Side-chain replacements in a nanobody modelled against RaiA

The starting design was a 126-residue nanobody that lay against the β-strands of ribosome-associated translation inhibitor RaiA from Bacteroidota. All structures and binding outcomes described here were computed rather than measured.

Target sequence: MVIDFQSTNFKADRKLLDFISSKLAKLDHFHDRIVNATVYMKVDHVPDKNNKTLEIKINVADTQLFVTEHDRTFEAATDNALMALKNQLVKYKNRQVSS

Starting nanobody: QVQLVESGGGLVQAGGSLRLSCAASGRTFSINYMGWFRQAQGKEREFVATIAVAFGLTYYTNSVKGRFTISRDDATNTVYLQMNSLKPEDTAIYYCAASLSRGAPPGGDPDDFQYWGQGTQVTVSS

Folding the sequences together gives this model.
């Protein structure tokens, strides 16, 4: 899976990018029709502790799947996003086998 | 807690343009996605376009790509659907929808949208 990272208003360090990459690699094993992913990240300038916003867009054959998460850390947002994406991939796979 | 009001529908000749508006009011700071769906007579409601509030990402159903543009005005909490090069097959009731989902908002599944407007009729004549 090809992964593109786009961060706004902060510098994402290599440890964070490697963490996200390793987590997304598990989706490749789950579904072999994933073309690419784009990970969008920003830190909101608000007093709320949940000021990390992460959105993941995945291109799968003839459709797009995407999730948005808000959390205290990008790592927690990534874990939540992967759970949601796995559920979407199951729905997509099931639609392909039903006629 | 969220109210959506569509406007801008009407009758237009094929090849013409219309711009739909959807004003959101109430607890709008929780909205993560807004979108447009349509329902032609005798058919199921279908996805048209969505916009993600956080990064402004847009997604379109294939039949409207290049003709329709979804946009959002943060200051007024209003979403627009600019519809160009309209065809008779675009005739439908168009619904505005909003999603509060933080995870798994799919591009196109109406079950992931919690709030719906009343709909506005768009009729494209030959």
């Amino acid at each position: 899976m090809v992964i593109d990272f786009q961060s706004t208003n902060f510098k994402a360090d290599r440890k964070l990018l490697d963490f996200i990459s390793s987590k997304l690699a598990k989706l490749d094993h789950f579904h072999d029709r994933i073309v690419n992913a784009t990970v969008y990240m920003k830190v909101d300038h608000v007093p709320d502790k949940n000021n990390k916003t992460l959105e993941i867009k995945i291109n799968v054959a003839d459709t797009q799947l995407f999730v948005t998460e808000h959390d205290r850390t990008f790592e927690a947002a990534t874990d939540n996003a992967l759970m949601a994406l796995k559920n979407q991939l199951v729905k997509y796979k099931n639609r392909q086998v039903s006629s | 807690q969220v109210q959506l009001v569509e406007s801008g529908g009407g009758l237009v000749q094929a090849g013409g343009s219309l711009r739909l508006s959807c004003a959101a009011s109430g607890r709008t700071f929780s909205i993560n996605y807004m979108g447009w769906f349509r329902q032609a007579q005798g058919k199921e409601r279908e996805f048209v376009a969505t916009i993600a509030v956080a990064f402004g990402l847009t997604y379109y159903t294939n039949s409207v790509k290049g003709r329709f543009t979804i946009s959002r005005d943060d200051a007024t909490n209003t979403v627009y659907l600019q519809m160009n090069s309209l065809k008779p097959e675009d005739t439908a009731i168009y619904y505005c929808a909003a999603s509060l989902s933080r995870g798994a908002p799919p591009g196109g599944d109406p079950d992931d949208f919690q709030y719906w407007g009343q709909g506005t009729q768009v009729t494209v004549s030959s």

Residues were numbered sequentially along each chain, without an antibody numbering scheme. In CDR1, Asn32 and Tyr33 hydrogen-bonded to target His70 and Thr68, respectively. In CDR2, Phe55 and Leu57 rested on target Tyr40 and Glu55, while the backbones of Arg102 and Gly103 in CDR3 paired with that of target Thr68. Each mutant carried replacements in the nanobody and was compared with the template, the best design up to that point.

Ala52, which only grazed target Glu55, was changed to Thr. The mutant was predicted to perform better than the starting design and became the template. Thr52 hydrogen-bonded to target Glu55 and packed against both it and Phe66. A small side chain offering a hydroxyl and a methyl group probably suited this pairing of carboxylate and aromatic ring.

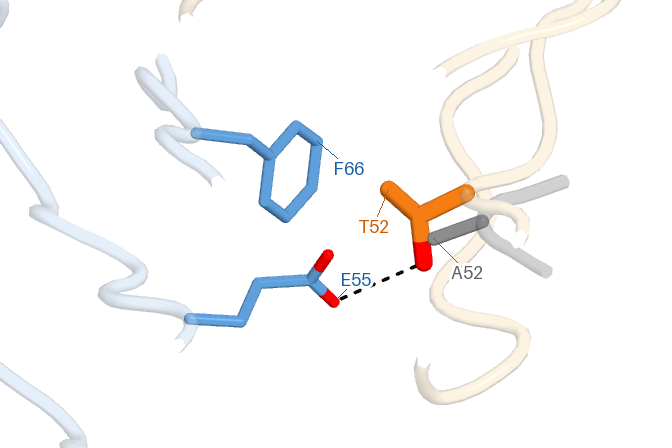
Ala52 to Thr beside target Glu55 and Phe66, with the old side chain in gray, the new one in orange and target residues in blue. Here and below, any dashes link polar atoms that lie close in one sampled model; only those that persist from model to model count as bonds in the text.

Gly107, which had no steady target contact, was changed to Gln. The predicted interface was likely as good as the template's, and the template was kept. The glutamine merely brushed target Thr63, apparently too little to matter.

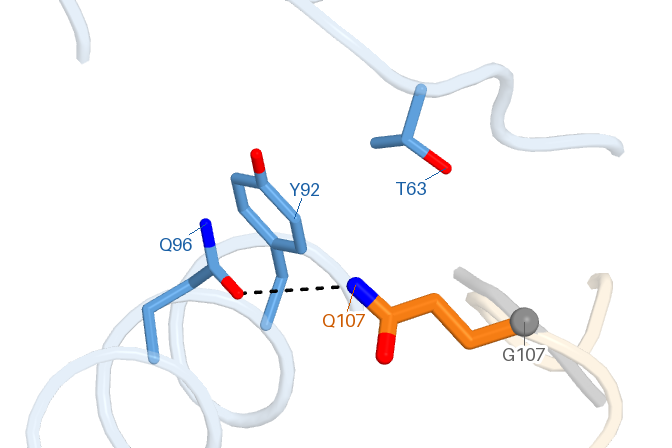
Gly107 to Gln, with target Thr63, Tyr92 and Gln96.

Pro106 was changed to Leu. The proline had touched target Thr63, Leu65 and Tyr92, with a backbone hydrogen bond to Arg95. The replacement strengthened the predicted interaction and was carried forward. Leu106 lay against target Lys57, Gln64 and Phe66 and formed a backbone hydrogen bond with Gln64, although CDR1 lost hydrogen bonds to target His70 and Thr68. Leucine has the backbone NH that proline lacks and more freedom of movement, which may have helped the loop settle.

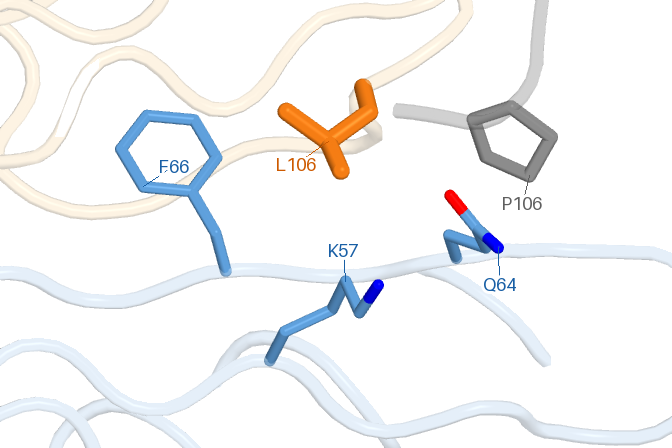
Pro106 to Leu, with the old binder laid onto the new pose and target Lys57, Gln64 and Phe66 shown.

Ala54 to Leu, Ser101 to Ile and Gly103 to Ser were combined. The backbones of Ala54 and Gly103 had hydrogen-bonded to target Lys42 and Gln88, respectively, and Ser101 had no steady contact. Relative to the template, this was a far poorer predicted binder. Leu54 touched target Thr68, Ile101 grazed Phe66, and Ser103 met Val67 and hydrogen-bonded to the Phe66 backbone. Both original hydrogen bonds were gone, a plausible cost that could not be assigned to one replacement.

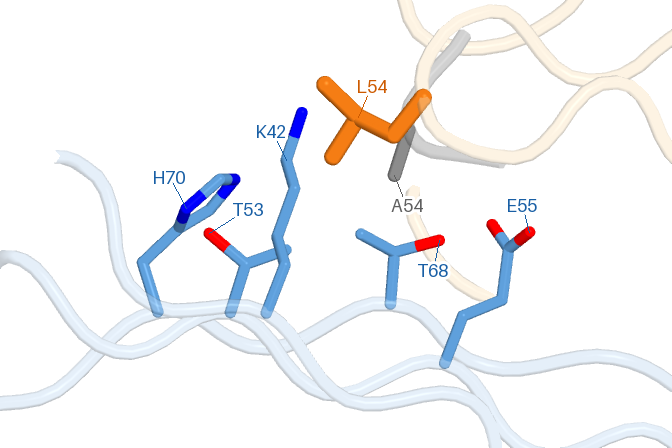
Ala54 to Leu, with target Lys42, Thr53, Glu55, Thr68 and His70.

Thr52 to Ser was made with Ala104 to Gly and Gly107 to Thr. Thr52 had engaged target Glu55 and Phe66, Ala104 had paired with the Phe66 backbone, and Gly107 had been free. Together they sharply reduced predicted binding. The pose shifted: Ser52 kept the hydrogen bond but lost the packing, Gly104 lost the backbone pairing, and Thr107 made only glancing contacts. Restored CDR1 hydrogen bonds evidently did not compensate.

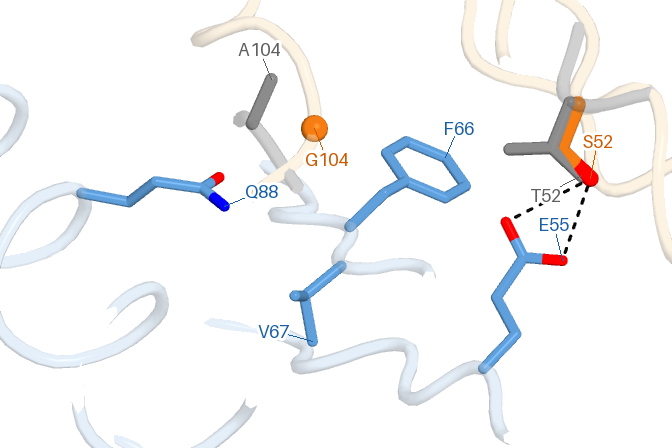
Ala104 to Gly and Thr52 to Ser, with the old binder laid onto the new pose, near target Glu55, Phe66, Val67 and Gln88.

Phe55 to Glu, Ala104 to Pro and Leu106 to Asp were tested together. Phe55 had covered target Tyr40, Met41, Lys42 and Glu55, while the other two had bonded to the backbone of target Phe66 and Gln64, respectively. The mutant performed far worse than the template in the prediction and had no reliable pose. Charges in place of two hydrophobic side chains, or a proline unable to donate a backbone hydrogen bond, could each have contributed.

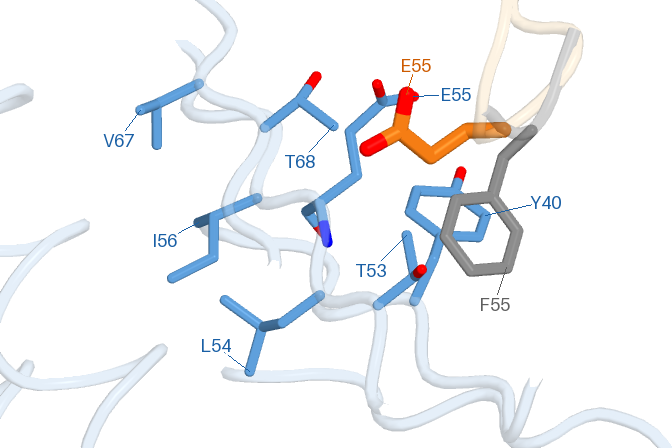
Phe55 to Glu, with the mutant laid onto the earlier design's pose, near target Tyr40, Thr53, Glu55 and Thr68.

Ala104, paired with the backbone of target Phe66, was changed to Gly alone. The modelled interface was likely equal to the template's, so the replacement was not adopted. Glycine preserved the pairing, suggesting that the methyl group was dispensable and that its removal alone did not explain the earlier loss in combination with Ser52 and Thr107.

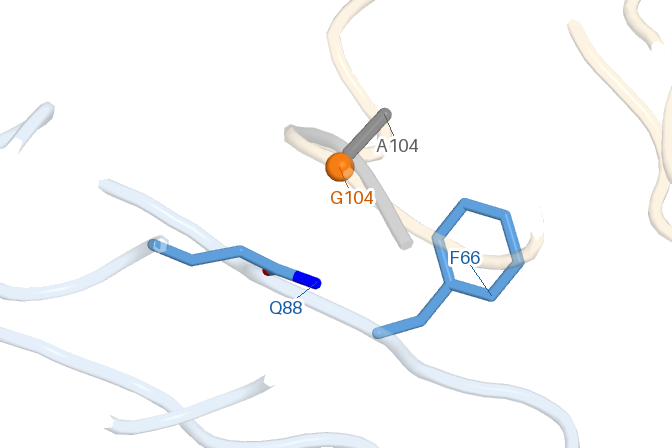
Ala104 to Gly, with target Phe66 and Gln88.

Thr52, in contact with target Glu55 and Phe66, was changed to Asp. This greatly weakened the predicted interaction, and the nanobody could not be placed with confidence. Aspartate would probably set one negative charge against another at target Glu55, where threonine had offered a hydrogen-bond donor.

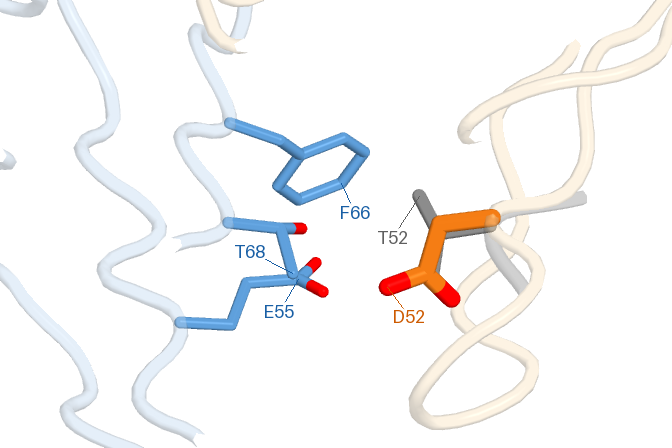
Thr52 to Asp, with target Glu55, Phe66 and Thr68.

Tyr33 to His, Leu57 to Glu and Gly103 to Asp were combined. Tyr33 had rested on target Phe66, Leu57 on target Tyr40, Glu55 and Lys57, and the Gly103 backbone had bonded to target Gln88. The result was a much poorer predicted binder than the template. His33 still touched target Phe66, and Glu57 gained a hydrogen bond to target Tyr40 and a salt bridge to Lys57. Asp103 lay against target Val67, Ala84 and Gln88. The cost of stripping water from the new charges may have outweighed those polar bonds.

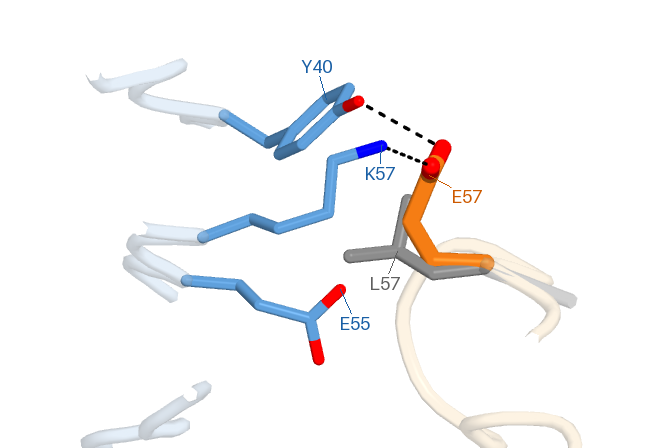
Leu57 to Glu, with target Tyr40, Glu55 and Lys57.

Leu57, lying across target Tyr40, Glu55 and Lys57, was changed to Tyr alone. Predicted binding fell steeply. The ring kept target Tyr40 and reached Phe66 but no longer packed against Glu55 or Lys57, suggesting that leucine's shape fitted this surface better.

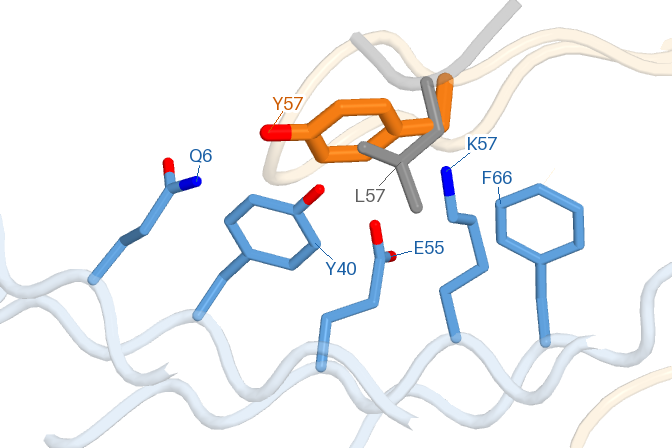
Leu57 to Tyr, with target Gln6, Tyr40, Glu55, Lys57 and Phe66.

Ser101, which had no steady target contact, was changed to His. The mutant was predicted to perform on par with the template, which was retained. Histidine also found no lasting partner, consistent with a position outside the interface.

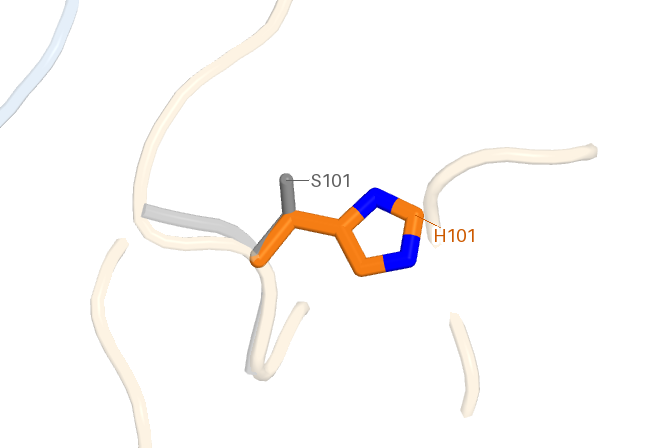
Ser101 to His, with no target residue close enough to be drawn.

Ala104, whose backbone bonded to that of target Phe66, was changed to Val. The computed interface was likely far worse than the template's. Val104 lost the pairing and only skimmed target Phe66, Val67, Ala84 and Gln88. Since alanine and glycine could both support that bond, a branched side chain was probably too bulky for the close approach it required.

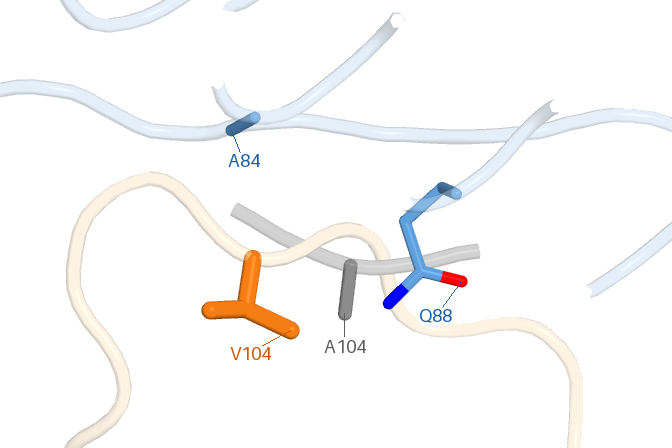
Ala104 to Val, with the old binder laid onto the new pose and target Ala84 and Gln88 shown.

Tyr33 to Asn, Leu57 to Met and Asp112 to Val were made together. Tyr33 had touched target Phe66, Leu57 had spanned target Tyr40, Glu55 and Lys57, and Asp112 had formed a salt bridge with target Lys91. The predicted interaction weakened greatly. Asn33 retained its contact, but Met57 no longer reached target Lys57 and Val112 had no steady partner. Reduced packing and the missing salt bridge may both have mattered.

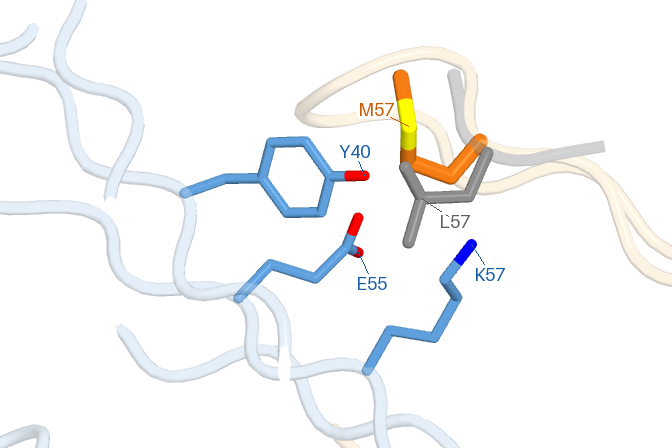
Leu57 to Met, with target Tyr40, Glu55 and Lys57.

Gly103 to Val, Ala104 to Gly and Gly107 to Gln were combined. The backbones of Gly103 and Ala104 had bonded to target Gln88 and Phe66, respectively, and Gly107 had been free. The mutant was a better predicted binder and became the template. Val103 packed against Ala84 and Gln88 of the target helix, Gly104 bonded through its backbone to both Phe66 and Gln88, and Gln107 lay on target Tyr92. Gly104 and Gln107 had each been neutral alone, the latter on an earlier template. This pointed to Val103 or to cooperation among the three, but valine was never tested separately.

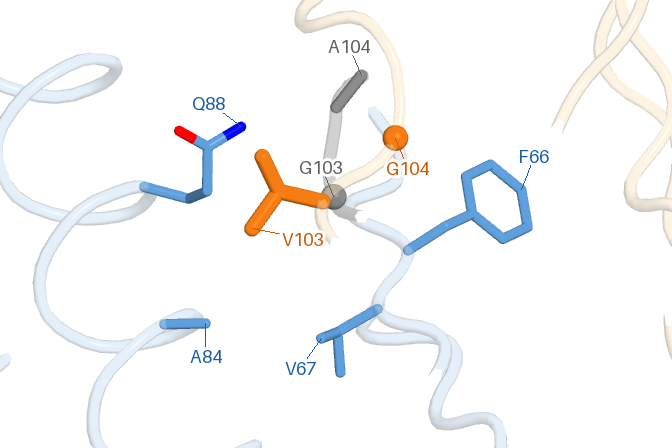
Gly103 to Val and Ala104 to Gly, with target Phe66, Val67, Ala84 and Gln88.

Ala54 to Val, Phe55 to Tyr and Leu106 to Tyr were tested together. Ala54 had bonded through its backbone to target Lys42, and Phe55 had covered target Tyr40, Met41, Lys42 and Glu55. In this template, Leu106 lay on the target helix at Lys91, Tyr92 and Arg95. Predicted binding dropped sharply, and no dependable pose emerged. All three side chains grew, so crowding was possible, but there were no contacts to confirm it.

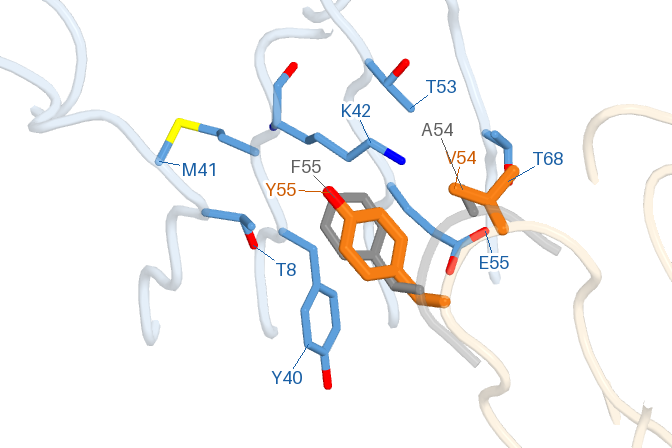
Phe55 to Tyr and Ala54 to Val, near target Tyr40, Met41, Lys42, Thr53 and Glu55.

Leu57 to Ile was combined with Thr58 to Ala and Asp109 to Glu. Leu57 had packed on target Tyr40, Glu55 and Phe66, Thr58 had grazed target Gln64 and Phe66, and Asp109 had formed a salt bridge with target Arg95. The mutant was predicted to perform worse than the template. Ile57 lost target Glu55, Ala58 had no steady contact, and Glu109 touched target Arg95 without the salt bridge. Even these conservative changes apparently disturbed the fit.

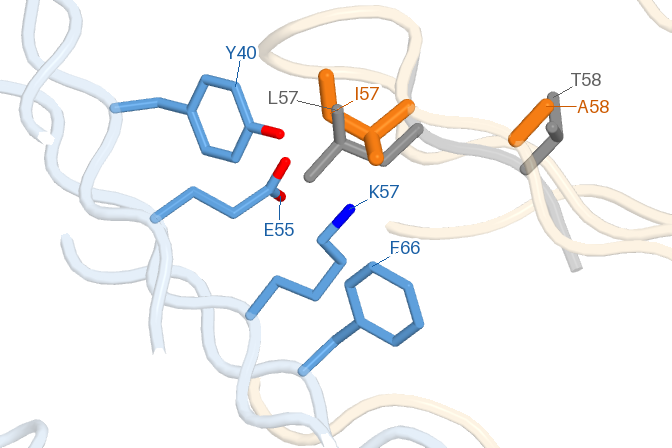
Leu57 to Ile and Thr58 to Ala, with target Tyr40, Glu55, Lys57 and Phe66.

Phe55, resting on target Tyr40, Met41, Lys42 and Glu55, was changed to Arg. The modelled interface was likely worse than the template's. Arginine kept target Tyr40 and Glu55 and hydrogen-bonded to Gln6 and, through its backbone, to Glu55. However, it left target Met41 and Lys42, and neighbouring Ala54 lost its bond to Lys42. The flat ring probably covered this patch better than a flexible, charged chain.

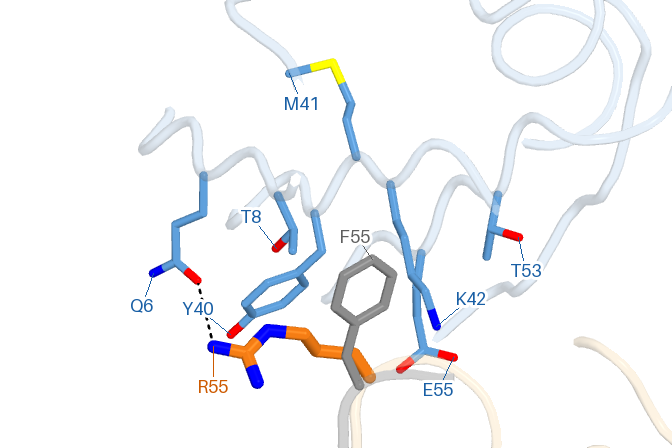
Phe55 to Arg, near target Gln6, Tyr40, Met41, Lys42 and Glu55.

Phe55 to Ile, Arg102 to Leu and Leu106 to Glu were combined. Phe55 had covered the patch around target Tyr40, Arg102 had paired with the target Thr68 backbone and formed a salt bridge with Glu69, and Leu106 had lain on target Lys91, Tyr92 and Arg95. The predicted interaction was much weaker, and the pose was uncertain. Loss of the ring, the salt bridge or the hydrophobic helix contact could each have been responsible.

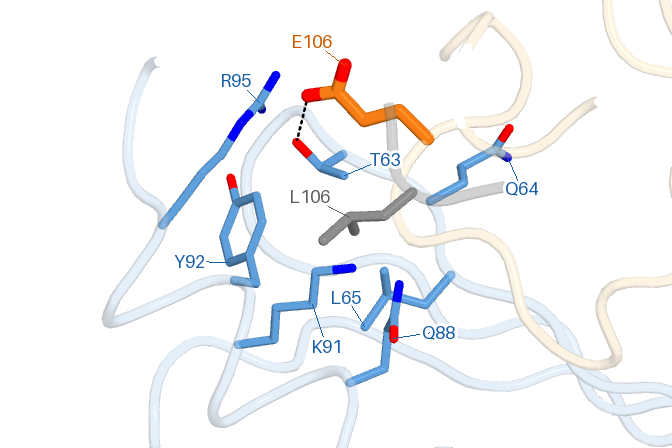
Leu106 to Glu, near target Leu65, Gln88, Lys91, Tyr92 and Arg95.

The best design overall carried Ala52 to Thr, Gly103 to Val, Ala104 to Gly, Pro106 to Leu and Gly107 to Gln. It was predicted to bind far better than the starting design, with a confidently modelled interface.

Final nanobody: QVQLVESGGGLVQAGGSLRLSCAASGRTFSINYMGWFRQAQGKEREFVATITVAFGLTYYTNSVKGRFTISRDDATNTVYLQMNSLKPEDTAIYYCAASLSRVGPLQGDPDDFQYWGQGTQVTVSS

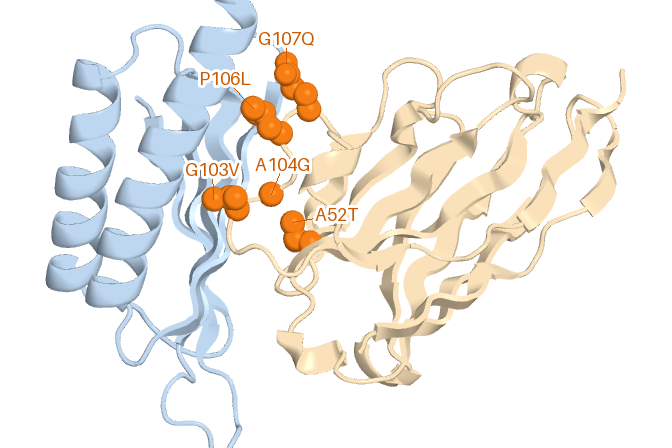
The whole final complex, with the target in pale blue, the nanobody in pale orange and side chains that differ from the start as orange spheres.

The predictions favored a binder that gripped both the strands and the helix of RaiA. On the strands, they favored threonine at nanobody position 52 to meet target Glu55 and Phe66, and phenylalanine at 55 and leucine at 57 to cover the surface around target Tyr40. Nanobody Tyr33 and Tyr59 also lay on target Phe66. CDR3 paired with the target backbone at Thr68 and Phe66 through Arg102 and a small residue, glycine or alanine, at 104. Leucine was preferred to proline at 106, and in the best design Val103, Leu106 and Gln107 packed along the helix. Nanobody Arg102 and Asp109 supplied salt bridges to target Glu69 and Arg95, although neither was tested alone.

The predictions argued against aspartate at nanobody position 52, arginine at 55, tyrosine at 57 and valine at 104. Larger residues at 54 and acidic ones at 55, 57, 103 or 106 also fared poorly, but only in combinations. New polar bonds were not enough in the modelled mutants that gave up close packing on the strands.